Design review of a minibinder against a SnoaL-like enzyme

The target is a predicted SnoaL-like aldol condensation-catalyzing enzyme from Nannocystis, or possibly one domain of it.

Target sequence: MTGSERNKAVVRALQEAINRRDFPAVETLLAPSFVQHDPTDNRAAVTRAGFMSRLRFDAEQNPAAQEHVDFLVAEEDFVAVLLHHVGNRPDSSPSGTTDSHVQIFRVTGGRLAEVWGRRGVYCRHS

Starting binder sequence: MESKAAEKLMKVKKDFRKDMKKLLSGEIKNLTFEDIVEKAEEQFIKVIEGIEDKEDYEKVKKLNH

Modelled complex:
Amino acid sequence: MTGSERNKAVVRALQEAINRRDFPAVETLLAPSFVQHDPTDNRAAVTRAGFMSRLRFDAEQNPAAQEHVDFLVAEEDFVAVLLHHVGNRPDSSPSGTTDSHVQIFRVTGGRLAEVWGRRGVYCRHS
Amino acid sequence: MESKAAEKLMKVKKDFRKDMKKLLSGEIKNLTFEDIVEKAEEQFIKVIEGIEDKEDYEKVKKLNH
């Protein structure tokens, strides 16, 4: 298995864990130094703890929501992943609404070190 | 070519490699991760638009492995 294949597998594992709401597994996949970059300005990056809080909040606000991995491309330590969002709050709109976006992850030592994206897996609620 | 979507996906891979190398080298001052995200989103949409059916989708996913 190549380094690119391993890096893609880490990104898939992250998304599968988020979909299961398995936050201990998500934490295992994040490097201690993990940061999320804000795509709208270069203010201080979101910390690992902040990212986890966003994921938990999103799961509470959108309990039916799932993010599916469609495609991944990799170069060195970086993986770009196409995700599409399925499911929404059943009480507010029809389920099955889809929404596509890309995240770029940096993977180091089998763990996620950084992420960039215009819309995070956590940002839809705020 | 067997699949239009598979061709488009190969282009996404090639462009991502080129763009990441340019970004990481620092030779282009105004190139950002956001620029690469935006381009990849546009290109991936074209991949999806090129998919004919579920069988085609699964073939393209195998190539993406």

All structures and binding outcomes described here come from computational prediction rather than measurement.

1. The first candidate is I36->F/E38->Q. In the binder's second helix, I36 rests against target I104, while E38 has no steady partner. The candidate is a poorer predicted binder than the starting design, which remains the parent sequence. F36 still meets I104, but in the first helix binder V12 loses target V73, and binder F16 loses target A74 and E75. The larger ring may disturb how the helices sit together, though its effect is not isolated.

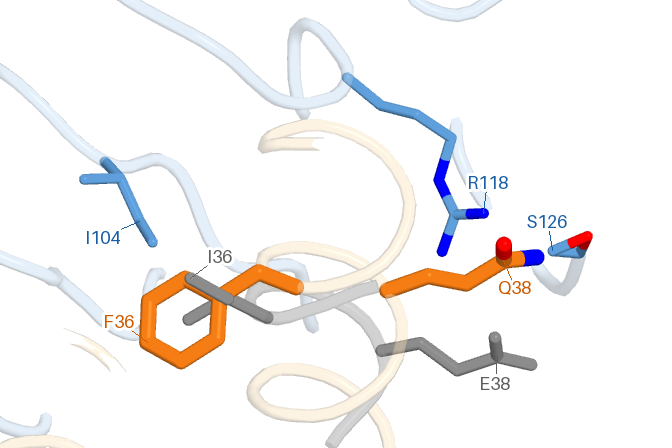
I36->F/E38->Q near target I104 and R118, with old side chains in gray, new ones in orange and target residues in blue. Dashes in these pictures mark polar contacts in a single prediction; some don't hold up in repeat predictions, and the text doesn't count them.

2. I36->F/N64->V pairs the same change beside target I104 with one in the third helix, where N64 touches target F71 and hydrogen bonds to K8 and the L72 backbone. Predicted affinity decreases sharply. V64 keeps only the F71 contact. Since I36->F costs less in the previous pairing, losing the asparagine's hydrogen bonds probably adds to the damage.

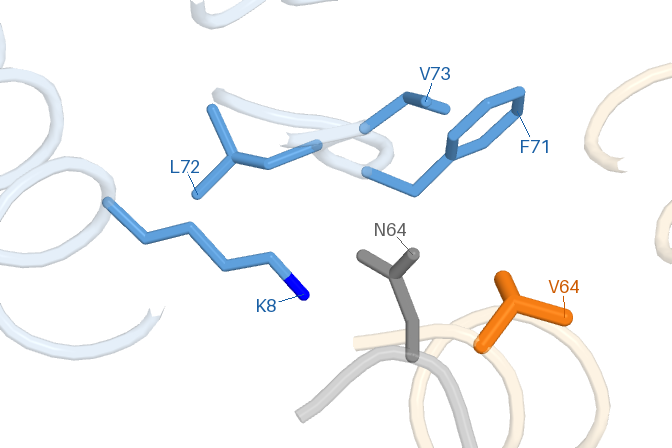
N64->V with target K8, F71, L72 and V73.

3. E41->R/N64->L replaces that asparagine again, along with second-helix E41, which touches target H101, hydrogen bonds to the V102 backbone and forms a salt bridge with R118. This candidate is predicted to bind far worse. It cannot be placed reliably on the target, so its contacts are unknown. Arginine could repel R118, and leucine has no side chain hydrogen bond to offer.

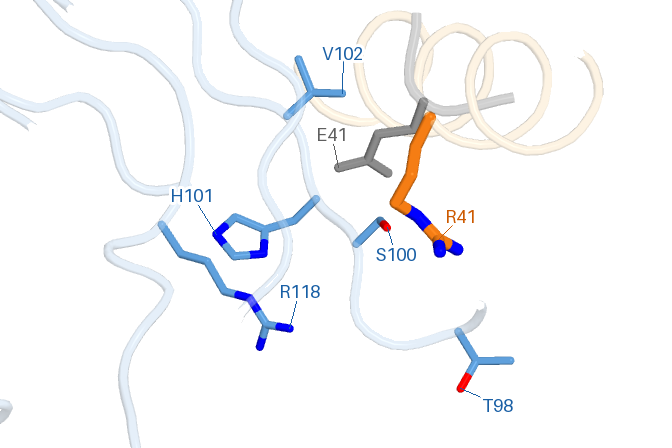
E41->R with target H101, V102 and R118.

4. I36->V/E41->A shortens the side chain on target I104 and the one that bonds to target V102 and R118. The modelled interaction gets much weaker, and no dependable binding arrangement emerges. Removal of E41 is common to this candidate and the previous one, which suggests that its carboxylate helps position the binder.

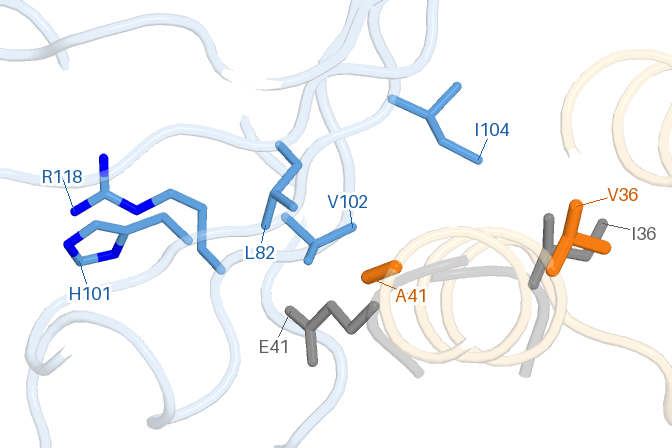
I36->V/E41->A with target V102, I104 and R118.

5. L24->F/V47->E alters first-helix L24, which lies against target F78, and second-helix V47, which lies against target F71. Predicted affinity decreases. F24 reaches target E76 as well as F78, but binder F16 loses F78, and E47 makes no lasting contact. Crowding around F78 or a charge beside the nonpolar F71 ring could be responsible.

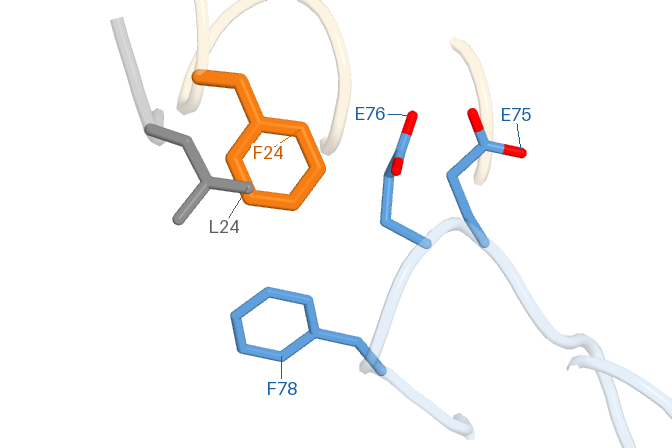
L24->F with target E75, E76 and F78.

6. In R17->H/E38->H, the original R17 forms a salt bridge from the first helix to target E75, and E38 has no stable contact. The result is a poorer predicted binder. H17 touches target V73 and hydrogen bonds to E75, while H38 finds no partner. A mostly neutral histidine may be a weak substitute for the charge pair in this parent sequence.

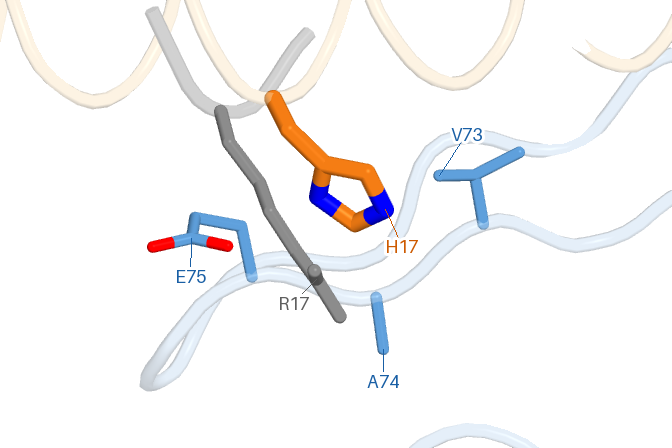
R17->H with target V73, A74 and E75.

7. F33->W/H65->R changes second-helix F33, which sits among target F78, I104 and W116, and terminal H65, which only grazes target K8 and R12. Predicted affinity increases, and this becomes the parent sequence. W33 meets the same hydrophobic patch with a larger ring, and the R65 backbone hydrogen bonds to K8. Binder K13 also gains bonds to target E75 and the A74 backbone. Fuller coverage of the patch is a plausible cause, but either change could contribute.

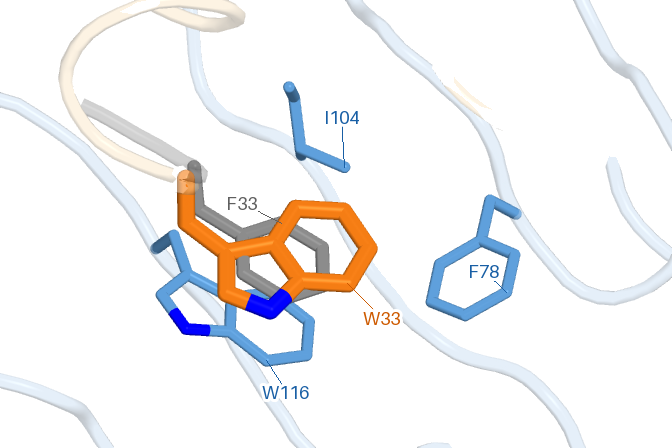
F33->W with target F78, I104 and W116.

8. V12->A/I48->V trims first-helix V12, which touches target V73, and second-helix I48, which touches target F71 and L82. The candidate is predicted to bind much worse than the new parent sequence. A12 loses its contact, V48 keeps only F71, and binder K13 gives up its new bonds. The smaller side chains probably leave the target's nonpolar strand surface poorly covered.

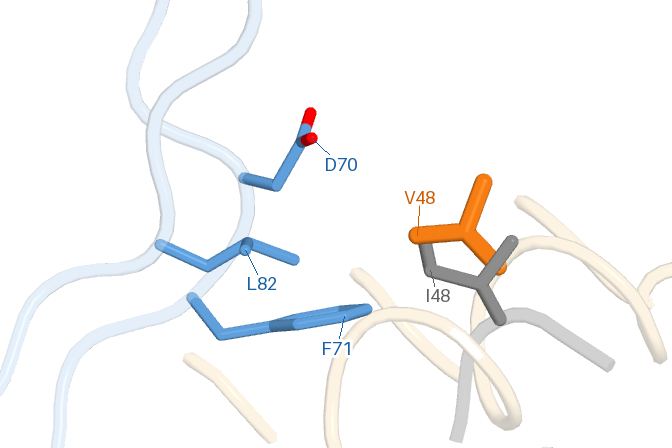
I48->V with target D70, F71 and L82.

9. F16->Q/F44->L replaces two central rings. From the first helix, F16 spans target V73, E75, F78, V79, A80 and I104; from the second, F44 covers target F71, V73, A80, L82 and V102. Predicted affinity decreases steeply, and the binder's placement becomes uncertain. A polar glutamine and a smaller leucine likely cannot sustain this hydrophobic core together.

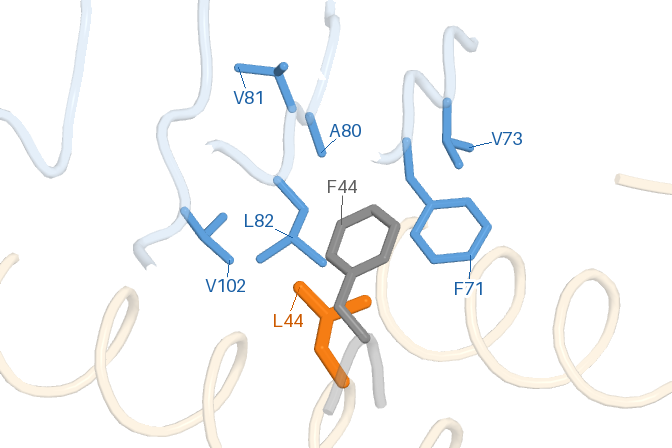
F44->L with target F71, V73, A80, L82 and V102.

10. W33->F/N64->E restores the original ring on target F78, I104 and W116, and replaces the asparagine that bonds to target K8, R12 and L72. The modelled interaction gets weaker. F33 keeps the same partners, and E64 holds K8 and L72 while forming a salt bridge with R12. However, binder L9 loses target F71, and binder K13 loses its bonds to target A74 and E75. This fits a benefit from tryptophan without proving it.

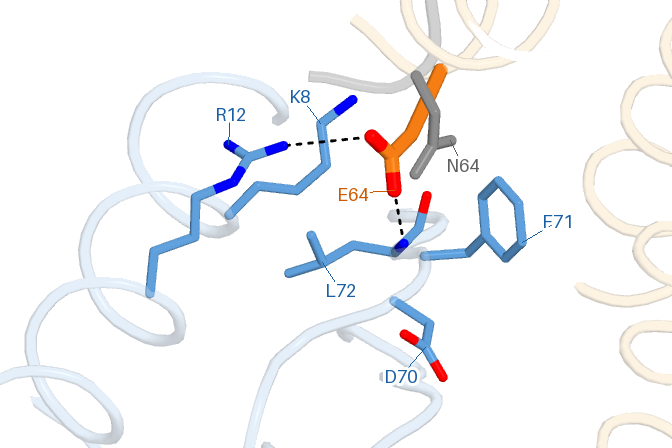
N64->E with target K8, R12, F71 and L72.

11. R17->G/I48->R changes the arginine paired with target E75 and the isoleucine resting on target F71 and L82. This is a far better predicted binder, and both changes enter the parent sequence. G17 hardly reaches E75, but R48 stays on F71 while adding a salt bridge to target D70 and a hydrogen bond to target S100. Binder Y57 lets go of D70 and F71. Arginine seems to suit position 48 because its long stem covers the ring and its charged tip reaches polar neighbours, although G17 may share the credit.

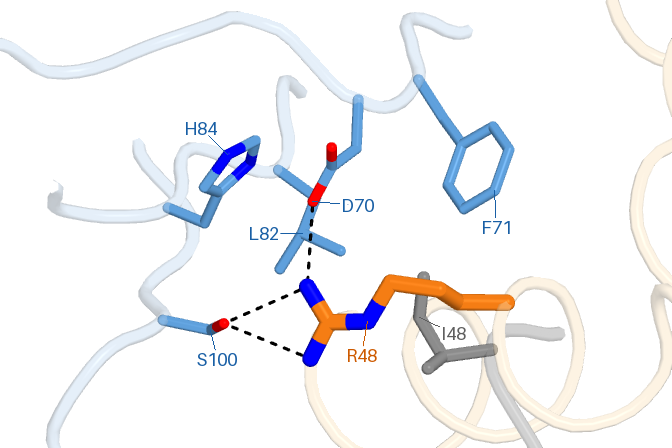
I48->R with target D70, F71, L82 and S100.

12. L24->D/L63->M alters the leucine on target F78 and a third-helix leucine that just brushes target K8. Predicted affinity decreases greatly. D24 leaves F78 and lies near target E76, and M63 has no steady contact. Trading hydrophobic contact for repulsion between acids is the likely explanation.

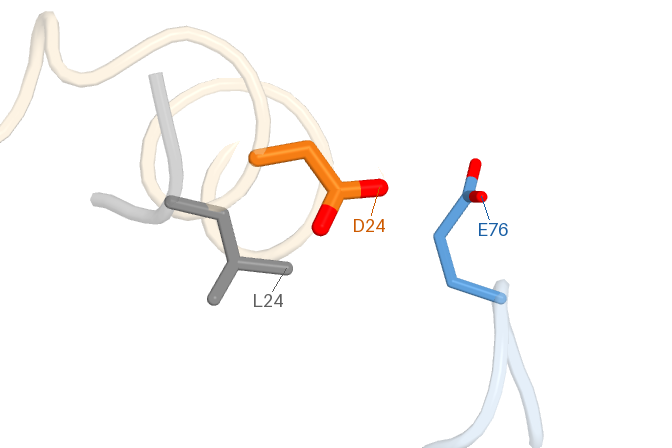
L24->D near target E76, with the old binder laid onto the new pose.

13. In K13->W/F44->W, the outgoing K13 touches target V73 and bonds to A74 and E75, while F44 occupies the core between target F71 and V102. The candidate is predicted to bind far worse. The binder shifts, with W13 on target V73 and A80, W44 touching only target L82, and binder V12 and F16 both leaving V73. The added bulk probably does not fit the original arrangement, and the lysine's bonds are lost too.

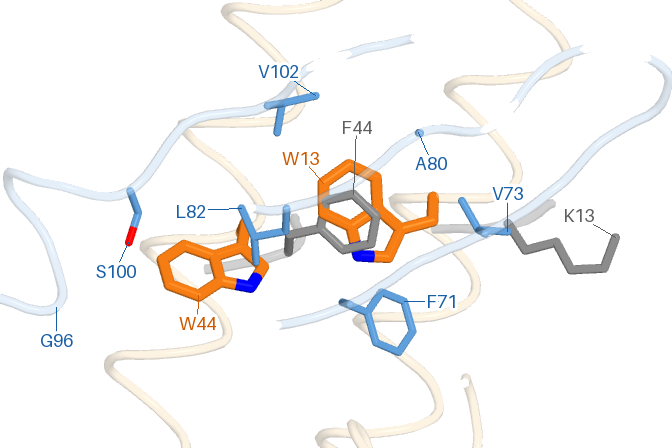
K13->W/F44->W with target F71, V73, A80, L82 and V102.

14. E38->P/E41->W replaces two glutamates that both pair with target R118 in the current parent sequence; E41 also meets target V102 and R119. The modelled interaction becomes much weaker. P38 has no stable partner, and W41 lies against target H101 and V102 without salt bridges. Lost charge pairing may explain this, and proline may also distort the helix.

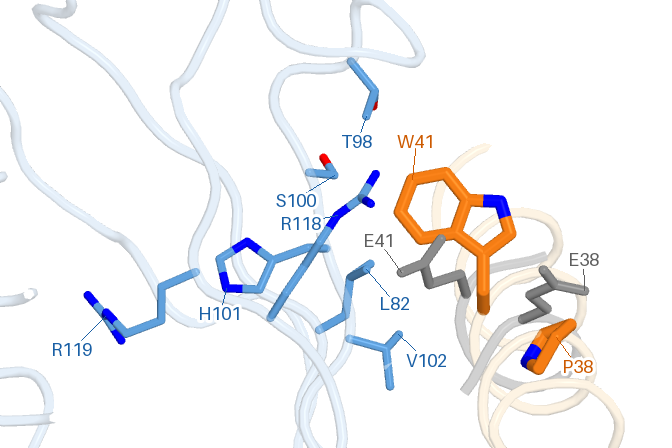
E38->P/E41->W with target H101, V102, R118 and R119.

15. L9->Y/V37->I enlarges first-helix L9, which touches target F71, and second-helix V37, which touches target V102 and I104. The candidate is predicted to bind better and becomes the parent sequence. Both positions keep their partners. Y9 adds target L72 and V73 and hydrogen bonds to target K8 and the L72 backbone, while I37 extends to target P39 and W116. Each appears to fill available space, though their contributions cannot be separated.

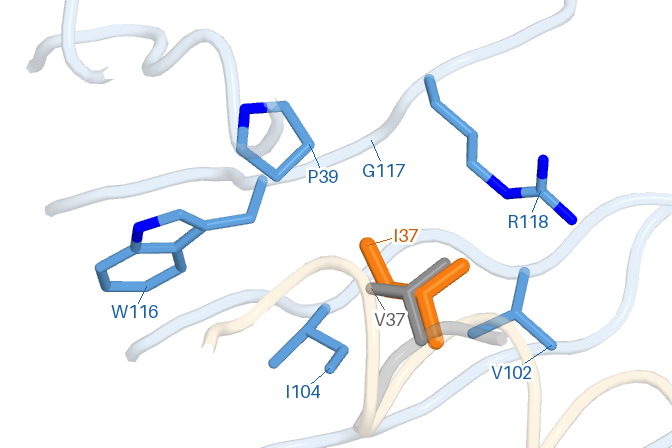
V37->I with target P39, V102, I104 and W116.

16. G17->S/K21->A changes the glycine just within reach of target E75 and a first-helix lysine that now forms a salt bridge with target E76. Predicted affinity is essentially unchanged, and the parent sequence is kept. S17 hydrogen bonds to E75, A21 loses E76, and binder K13 loses its bonds to target A74 and E75. The new bond may offset the losses, or these polar contacts may matter little.

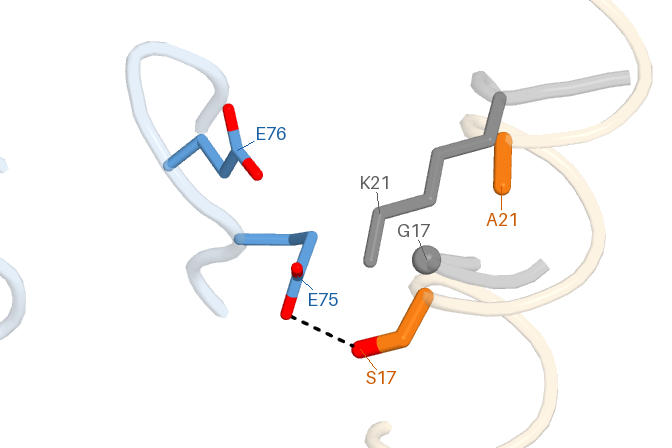
G17->S/K21->A with target E75 and E76.

17. E38->D/V47->Y shortens the acid paired with target R118 and enlarges the valine on target F71. The result is a much poorer predicted binder. D38 keeps the salt bridge and Y47 still meets F71, so these contacts do not explain the drop. Elsewhere, binder Y9 loses its hydrogen bond to target K8 and its packing against L72, perhaps because another tyrosine crowds the F71 region.

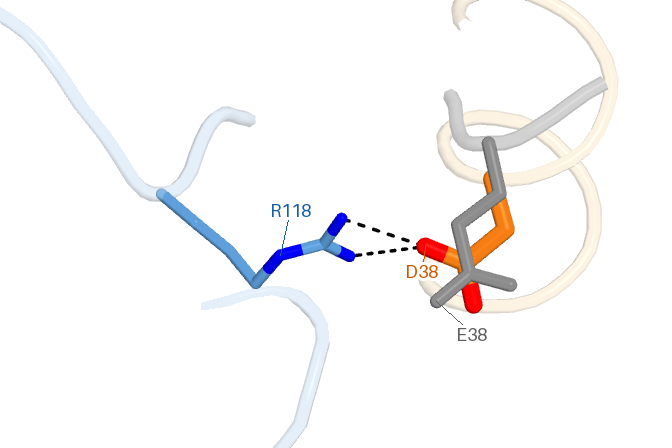
E38->D with target R118.

18. L24->Y/E41->I replaces the leucine on target F78 and the glutamate that engages target H101, V102 and R118. Predicted affinity decreases sharply. Y24 keeps F78, reaches target W116 and hydrogen bonds to target R106 and E114, but binder W33 loses F78, and I41 retains only a nonpolar contact with V102. Losing the glutamate's bonds probably outweighs the tyrosine's gains, in line with the other changes at position 41.

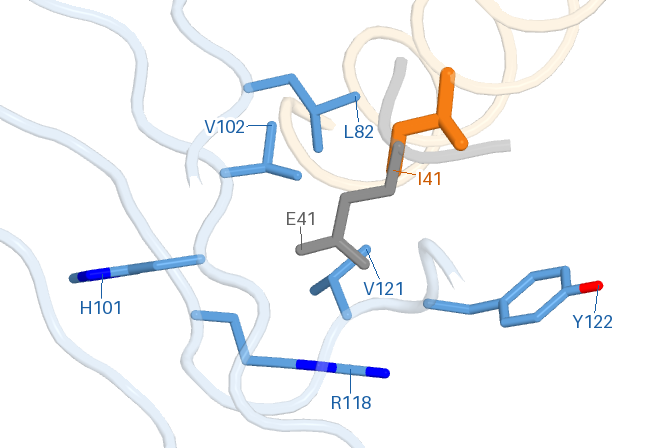
E41->I with target H101, V102 and R118.

The best design overall is candidate 15, a far better predicted binder than the start, with a confidently modelled interface. It carries L9->Y/R17->G/F33->W/V37->I/I48->R/H65->R.

Final binder sequence: MESKAAEKYMKVKKDFGKDMKKLLSGEIKNLTWEDIIEKAEEQFIKVREGIEDKEDYEKVKKLNR

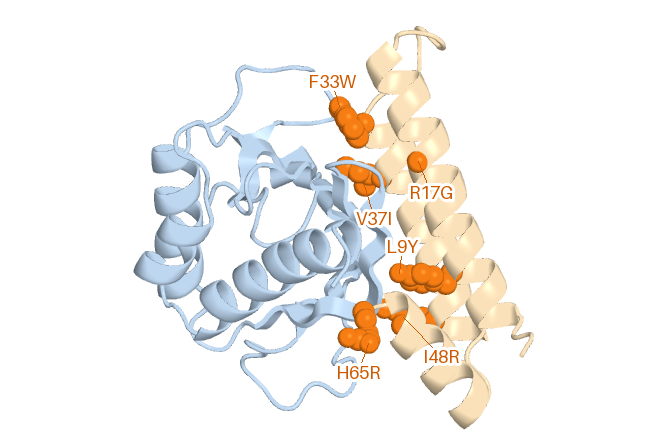
The final complex, with the target in pale blue, the binder in pale orange and side chains that differ from the start as orange spheres.

The predictions favor a binder that closely covers the target's hydrophobic strand surface, although every change is tested in a pair, so preferences at single positions are inferences. Binder F16 and F44 form the centre, over target V73, A80 and their neighbours. Binder W33 and I37 cover target I104 and W116, with L24 on target F78, while Y9 combines ring packing on target F71 with nearby hydrogen bonds. Medium-sized aliphatic side chains suit binder positions 12, 36 and 47.

Around this core, the predictions favor glutamate at 41 for target R118 and the V102 backbone, arginine at 48 for target D70 and S100, and asparagine at 64 for the target L72 backbone. Glutamate at 38 offers R118 a further partner, whereas salt bridges from binder positions 17 and 21 appear dispensable. The predictions argue against shrinking the core side chains, adding bulky rings at 13, 24, 36 or 47, enlarging F44, placing acids at 24 or 47, putting proline at 38, or trading the hydrogen bonding side chains at 41 and 64 for nonpolar ones.